# A minibinder against a Caldisphaera Mn-dependent transcriptional regulator

The target was a Mn-dependent transcriptional regulator from Caldisphaera, possibly a single domain of it, and the binder was a helical protein of 66 residues.

Target sequence: MSVHIKRRGISISLEEYLTTILKEGGNNNWIRFGNIAKSLGTTQASVTEAMQKLAKDGYIYYFPYKGVRLTNKGNELASSIVEKENEIKNLLIRIGVDEKESEDIACILEHKISDNAVKKLKEFVNKCVSDKNF

Starting binder: QSFLPKPENFAEFRARYLAQARGNIREYLEANGEEPTEEEIERRMEVYTEANIQIAYRAYLEDLAQ

The site centred on a strand and loop of the target, running from Tyr61 through Tyr62, Phe63, Pro64 and Tyr65 to Lys66, with helical residues around Lys56 and Asn72 nearby. The binder's first two helices and the loop after them met this aromatic stretch, while its third helix also reached the target's helices. All structures and binding outcomes here were computed, and none was measured.

## Helix 1 and the aromatic strand

The first step combined Y17V and N24Q, best thought of as a predicted downgrade to binding. Binder Tyr17 had rested on target Phe63 and hydrogen-bonded to the backbone of target Tyr62, while Asn24 lay against target Lys66. Valine probably lacked the reach of tyrosine, but the variant had no reliable pose, and either substitution could have been responsible.

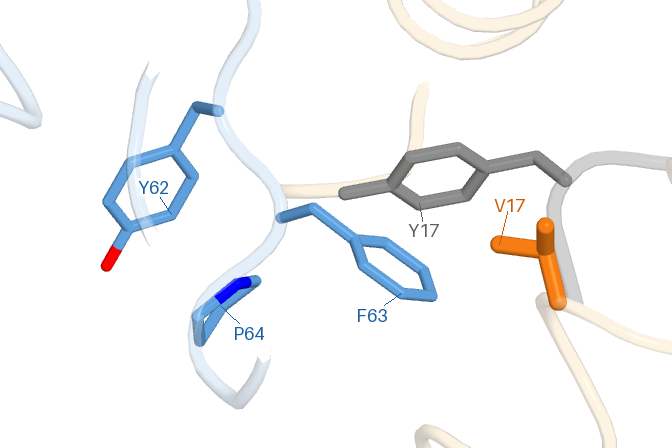
Y17V beside target Tyr62, Phe63 and Pro64, with the old side chain gray, the new one orange and target residues blue. Only one of the repeated predictions is pictured each time, with dashes for its possible hydrogen bonds; some don't hold up in repeat predictions, and the text doesn't count them.

The Y17N variant was predicted to underperform the starting design by a wide margin. It could not be placed with confidence. Asparagine can form hydrogen bonds, but it is short and polar, and presumably could not replace a ring against target Phe63.

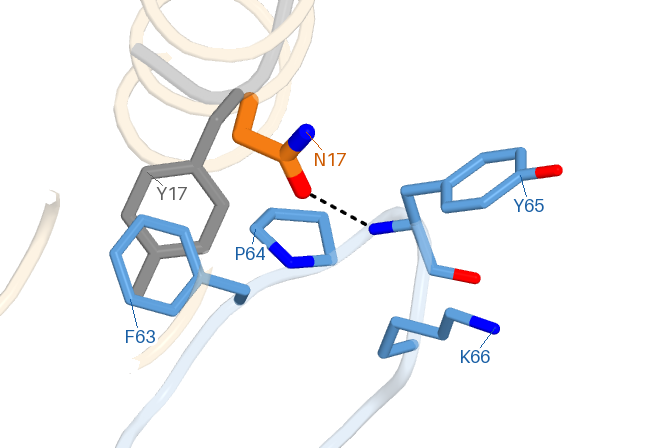
Y17N near target Phe63, Pro64, Tyr65 and Lys66, with the old binder laid onto the new pose.

Y17I with R58Q, compared with the start, produced looser predicted binding. Besides removing the ring, this pair replaced the helix 3 arginine that had leaned on target Lys56. The pose was uncertain, and the starting design stayed in place.

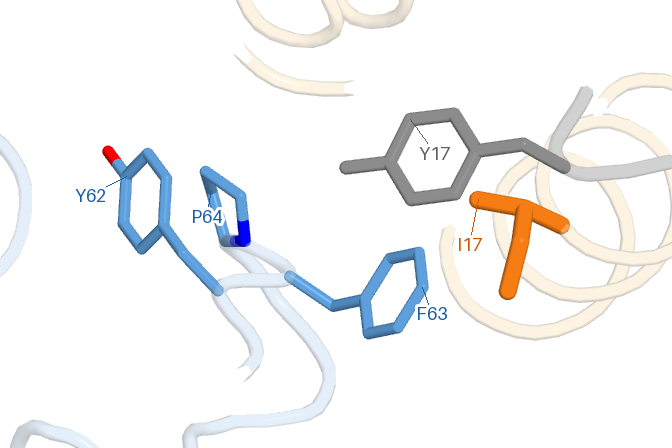
Y17I beside target Tyr62, Phe63 and Pro64.

## Helix 3 and the target's helical edge

For E62R, the computed verdict was an improved binder. The glutamate had simply sat against target Gly58, whereas the arginine kept that contact and added a hydrogen bond to the backbone of target Lys56. Arginine can donate to a backbone carbonyl, as glutamate cannot, which plausibly explained the gain. E62R was carried forward.

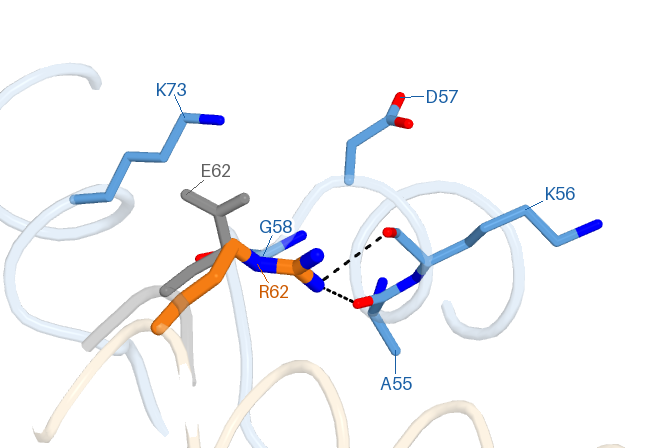
E62R among target Ala55, Lys56, Asp57, Gly58 and Lys73.

When it came to N24S with D63P, predicted binding got much worse. Binder Asp63 had hydrogen-bonded to target Tyr61 and Asn72. A proline side chain can make neither bond and may distort a helix, though without a trustworthy pose its effect could not be separated from shortening Asn24 beside target Lys66.

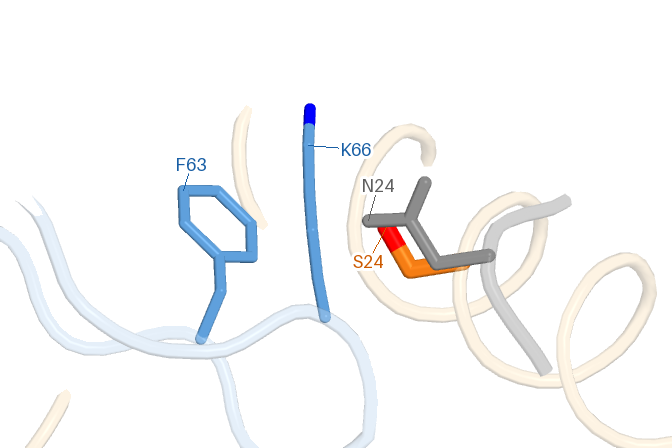
N24S near target Phe63 and Lys66.

## Around the target's Pro64 and Tyr65 loop

Think of the next pair, A21M and Y48L, as a downgrade in modelled binding. Binder Ala21 had only grazed target Phe63, but Tyr48, in the loop after helix 2, had covered target Phe63 and Pro64 and hydrogen-bonded to the Pro64 backbone. Leucine could not supply that bond, and methionine may have crowded the site. No dependable pose emerged to settle the matter.

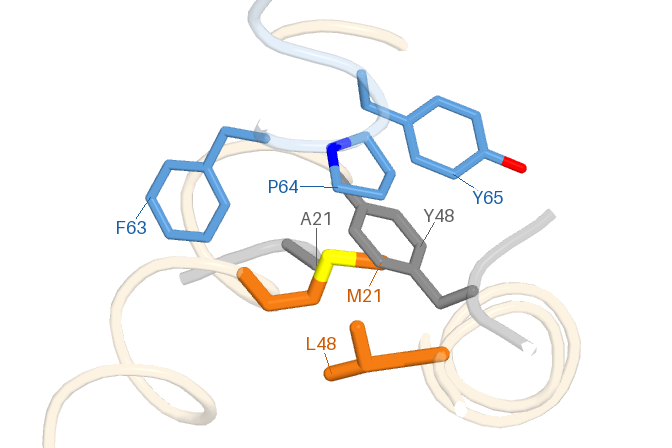
A21M and Y48L beside target Phe63, Pro64 and Tyr65.

The variant with N24A and Y48N underperformed the best design so far in the prediction. Where Asn24 had lain against target Lys66, Ala24 merely brushed Pro64, Tyr65 and Lys66. Asn48 hardly reached target Pro64, giving up the tyrosine's packing and hydrogen bond, and binder Tyr17 lost its backbone bond too. The grip around the target's loop seemed to have slackened as a whole.

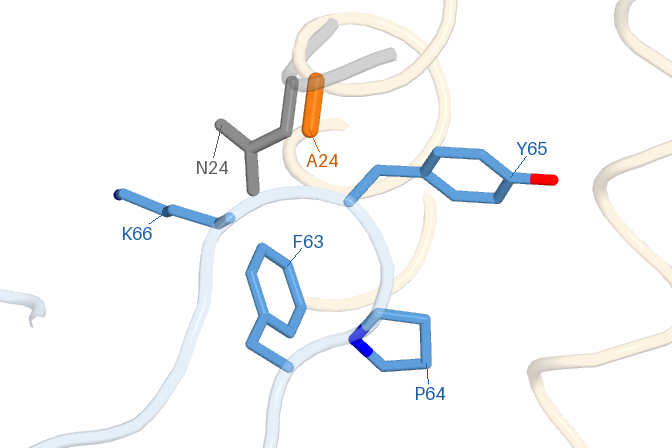
N24A beside target Phe63, Pro64, Tyr65 and Lys66.

N24A with V47G produced far looser computed binding than the best design so far. Val47, on binder helix 2, had nestled against target Pro64 and Tyr65. Glycine removes that nonpolar surface and tends to weaken helices, but the pose was unresolved, and trimming Asn24 may have contributed as well.

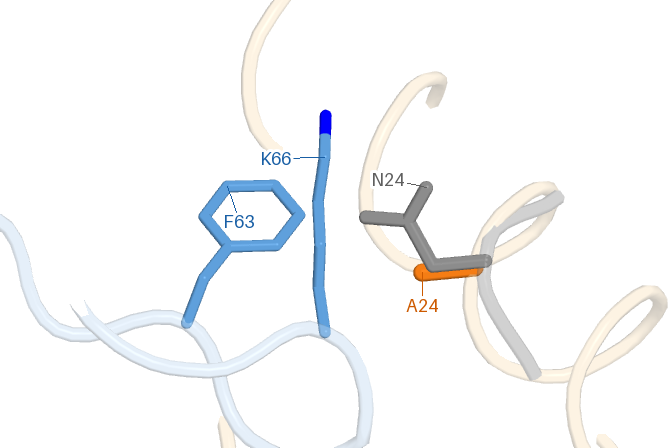
N24A near target Phe63 and Lys66.

On A21S with I25Y, the predicted verdict was a badly impaired binder. Ile25 had supported the ring of target Tyr65, with Ala21 at the edge of target Phe63. A bulkier residue at the one and a polar residue at the other could each have spoiled the fit, and no convincing placement was found.

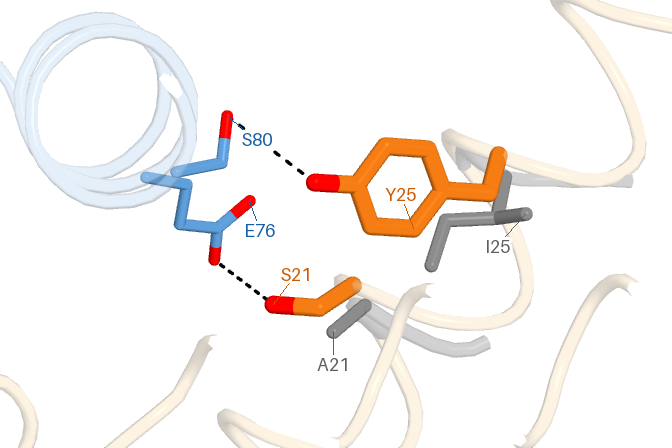
I25Y and A21S with target Glu76 and Ser80, the old binder laid onto the new pose.

## Both ends of the site and the N-terminal loop

As for Y17I with D63N, predicted binding stayed about where it was. The binder, however, sat differently. Ile17 lay on target Phe63 and Pro64 without the old backbone bond, and Asn63 met target Tyr65 instead of Tyr61 and Asn72. This different arrangement said little about whether the original pose could tolerate either substitution, and the pair was not kept.

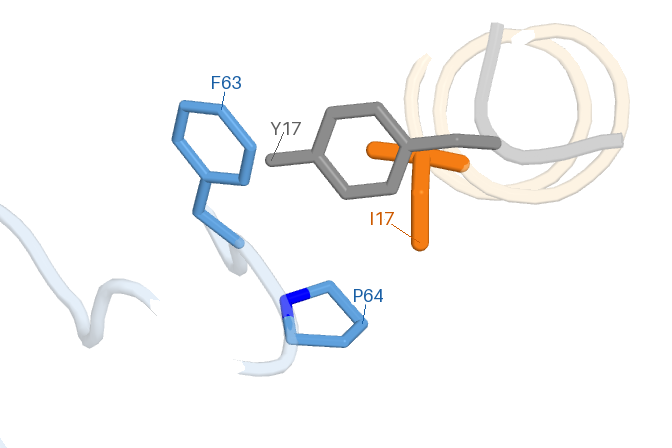
Y17I beside target Phe63 and Pro64, with the old binder laid onto the new pose.

A21S with V47W amounted to a large predicted downgrade. Tryptophan was perhaps too big for the place valine had filled against target Pro64 and Tyr65. But serine again replaced Ala21 near target Phe63, and the pose was too uncertain to blame either alone.

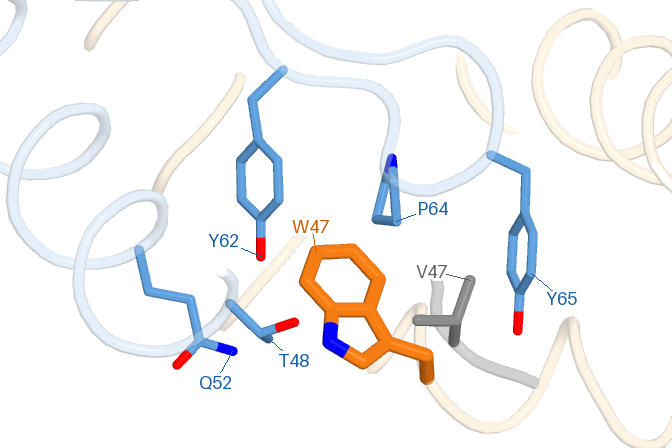
V47W among target Thr48, Gln52, Tyr62, Pro64 and Tyr65.

The variant with S2L and K6P was predicted to outperform the best design so far. Neither position, both in the binder's N-terminal loop, held a steady contact with the target before or after, so the contacts did not explain the gain. Proline might have stiffened the loop. Both substitutions were carried forward with E62R.

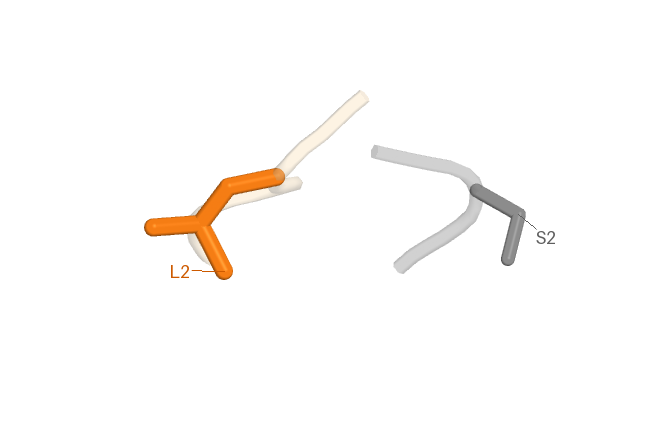
S2L with the old binder laid onto the new pose and no target residue close enough to draw.

## Helices 1 and 2, facing target Phe63 and Tyr65

R44Y, set against this updated design, produced much looser modelled binding. Arg44 on helix 2 had lain against target Tyr65, and the variant had no well-defined pose. A long, flexible cation suits an aromatic face, and a rigid, neutral ring was apparently no substitute.

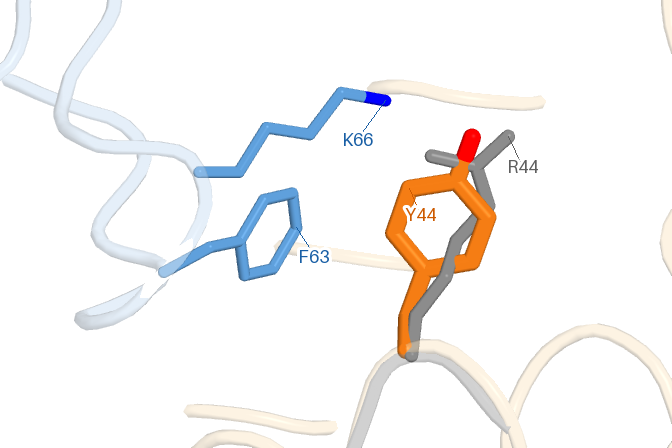
R44Y with target Phe63 and Lys66, the old binder laid onto the new pose.

For A21M alone, the computed verdict was a severely impaired binder. Alanine had made only glancing contact with target Phe63, yet with methionine the complex could not be modelled confidently. That suggested there was little spare room here, however light the contact looked.

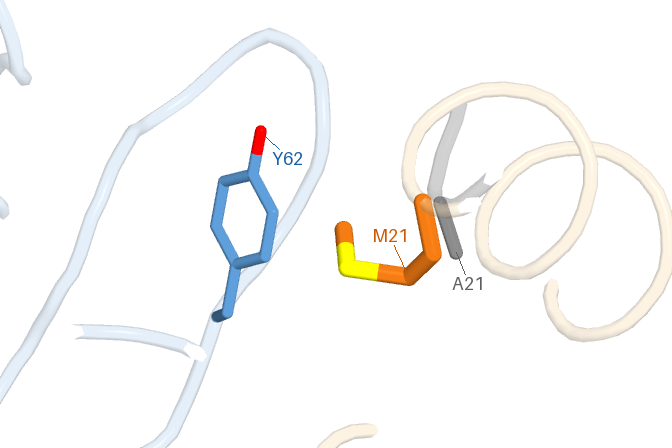
A21M near target Tyr62, with the old binder laid onto the new pose.

With Y17F, predicted binding got worse. The ring stayed on target Phe63, but without the hydroxyl the bond to the target's Tyr62 backbone was gone. Binder Ala21 settled against Phe63, while binder Asn52 lost its contact with Tyr62. The hydroxyl therefore seemed to help seat the binder, beyond what the ring provided.

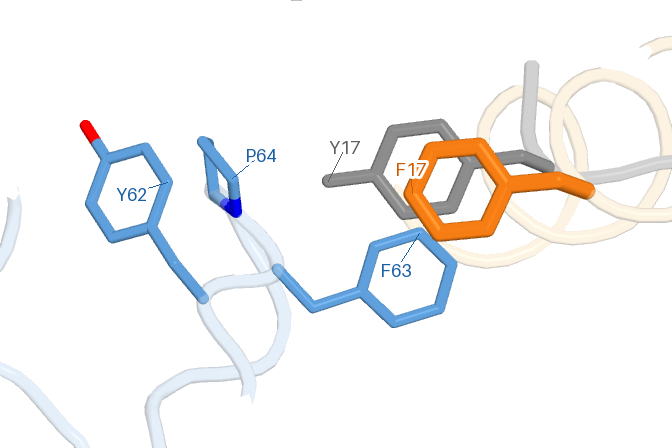
Y17F beside target Tyr62, Phe63 and Pro64.

Think of R44H as a steep downgrade in expected binding. No reliable pose replaced the one in which arginine met target Tyr65. Histidine is shorter and mostly uncharged, so, like tyrosine, it probably lacked the combination of reach and charge that suited this position.

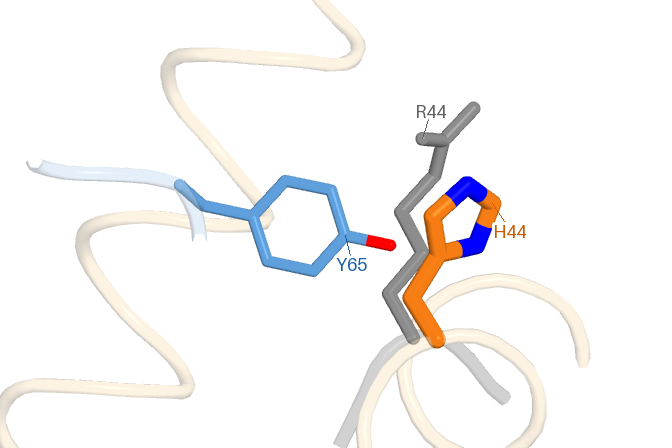
R44H beside target Tyr65.

The E46P variant outperformed the best design so far in the calculation. Neither residue at this helix 2 position had a lasting target contact. Elsewhere, binder Ala21 closed onto target Phe63 and binder Asn24 onto target Tyr65, while Tyr17 lost its backbone hydrogen bond. Proline may have reshaped the end of the helix and shifted the seating, though the cause was unclear. E46P was kept.

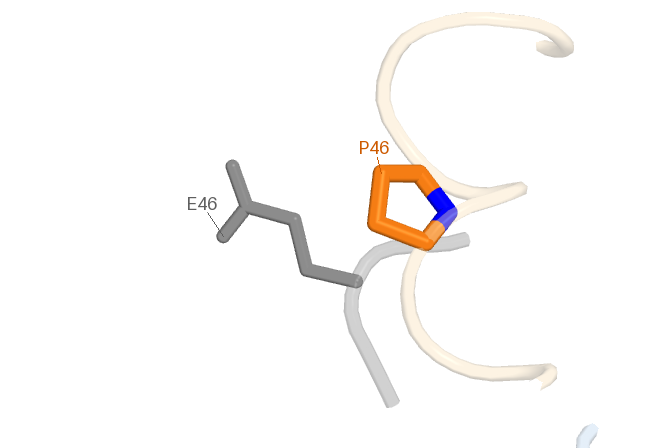
E46P, with no target residue close enough to draw.

## Helix 3 along the aromatic strand

N52L with R62A, compared with the best design so far, produced tighter predicted binding. Asn52 had touched target Tyr62, and leucine spanned both Tyr62 and Pro64, a sensible match for that largely nonpolar patch. Binder Arg62 had by now come close to the like charge of target Lys73, and alanine, with no steady contact, presumably relieved the repulsion. Binder Leu2 also came to rest on target Trp30 and Tyr61, Tyr17 regained its backbone bond, and Ala21 eased off target Phe63. Both substitutions were kept, and neither could be credited alone.

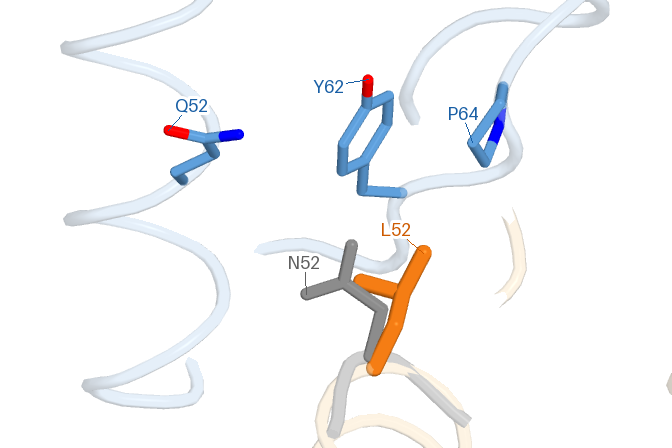
N52L beside target Gln52, Tyr62 and Pro64.

## The whole interface

The best design overall carried S2L, K6P, E46P, N52L and, by way of arginine, E62A. It was predicted to bind far better than the start, with a confidently modelled interface.

Final binder: QLFLPPPENFAEFRARYLAQARGNIREYLEANGEEPTEEEIERRMPVYTEALIQIAYRAYLADLAQ

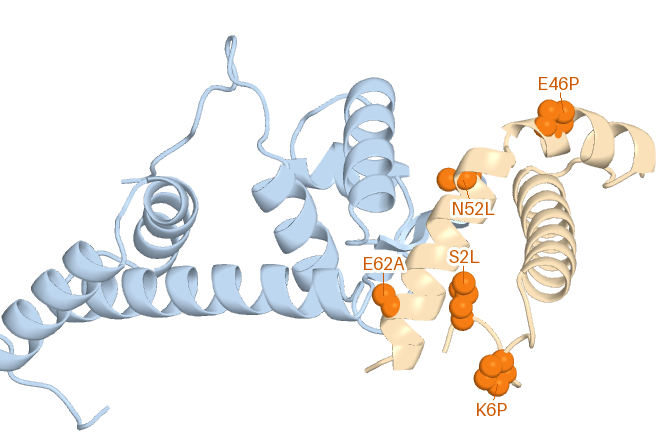
The final complex, with the target pale blue, the binder pale orange and side chains that differ from the start as orange spheres.

The predictions favored a binder that enclosed the target's aromatic strand and loop. Tyrosines suited binder positions 17 and 48, each laying a ring on target Phe63 and hydrogen-bonding to the neighbouring backbone. Target Tyr65 was held by the binder's Ile25, Tyr28, Arg44 and Val47, with the clearest evidence for a long, positive side chain at 44. Position 21 did best as a small alanine, and position 47 as a modest nonpolar valine.

Along helix 3, the favored design had leucine at 52 against target Tyr62 and Pro64, isoleucine at 55 against target Ala55 and Lys56, a small neutral residue at 62, and aspartate at 63 bonded to target Tyr61 and the Asn72 backbone. At the rim, binder Leu2 covered target Trp30 and Tyr61, and binder Glu27, never varied, formed a salt bridge with target Lys66.

The predictions argued against giving up the binder's tyrosine at 17, adding bulk at 21 or putting a ring at 44. With less certainty, because those substitutions came in pairs, they also disfavored tyrosine at 25, glycine or tryptophan at 47, smaller residues at 48 and proline at 63.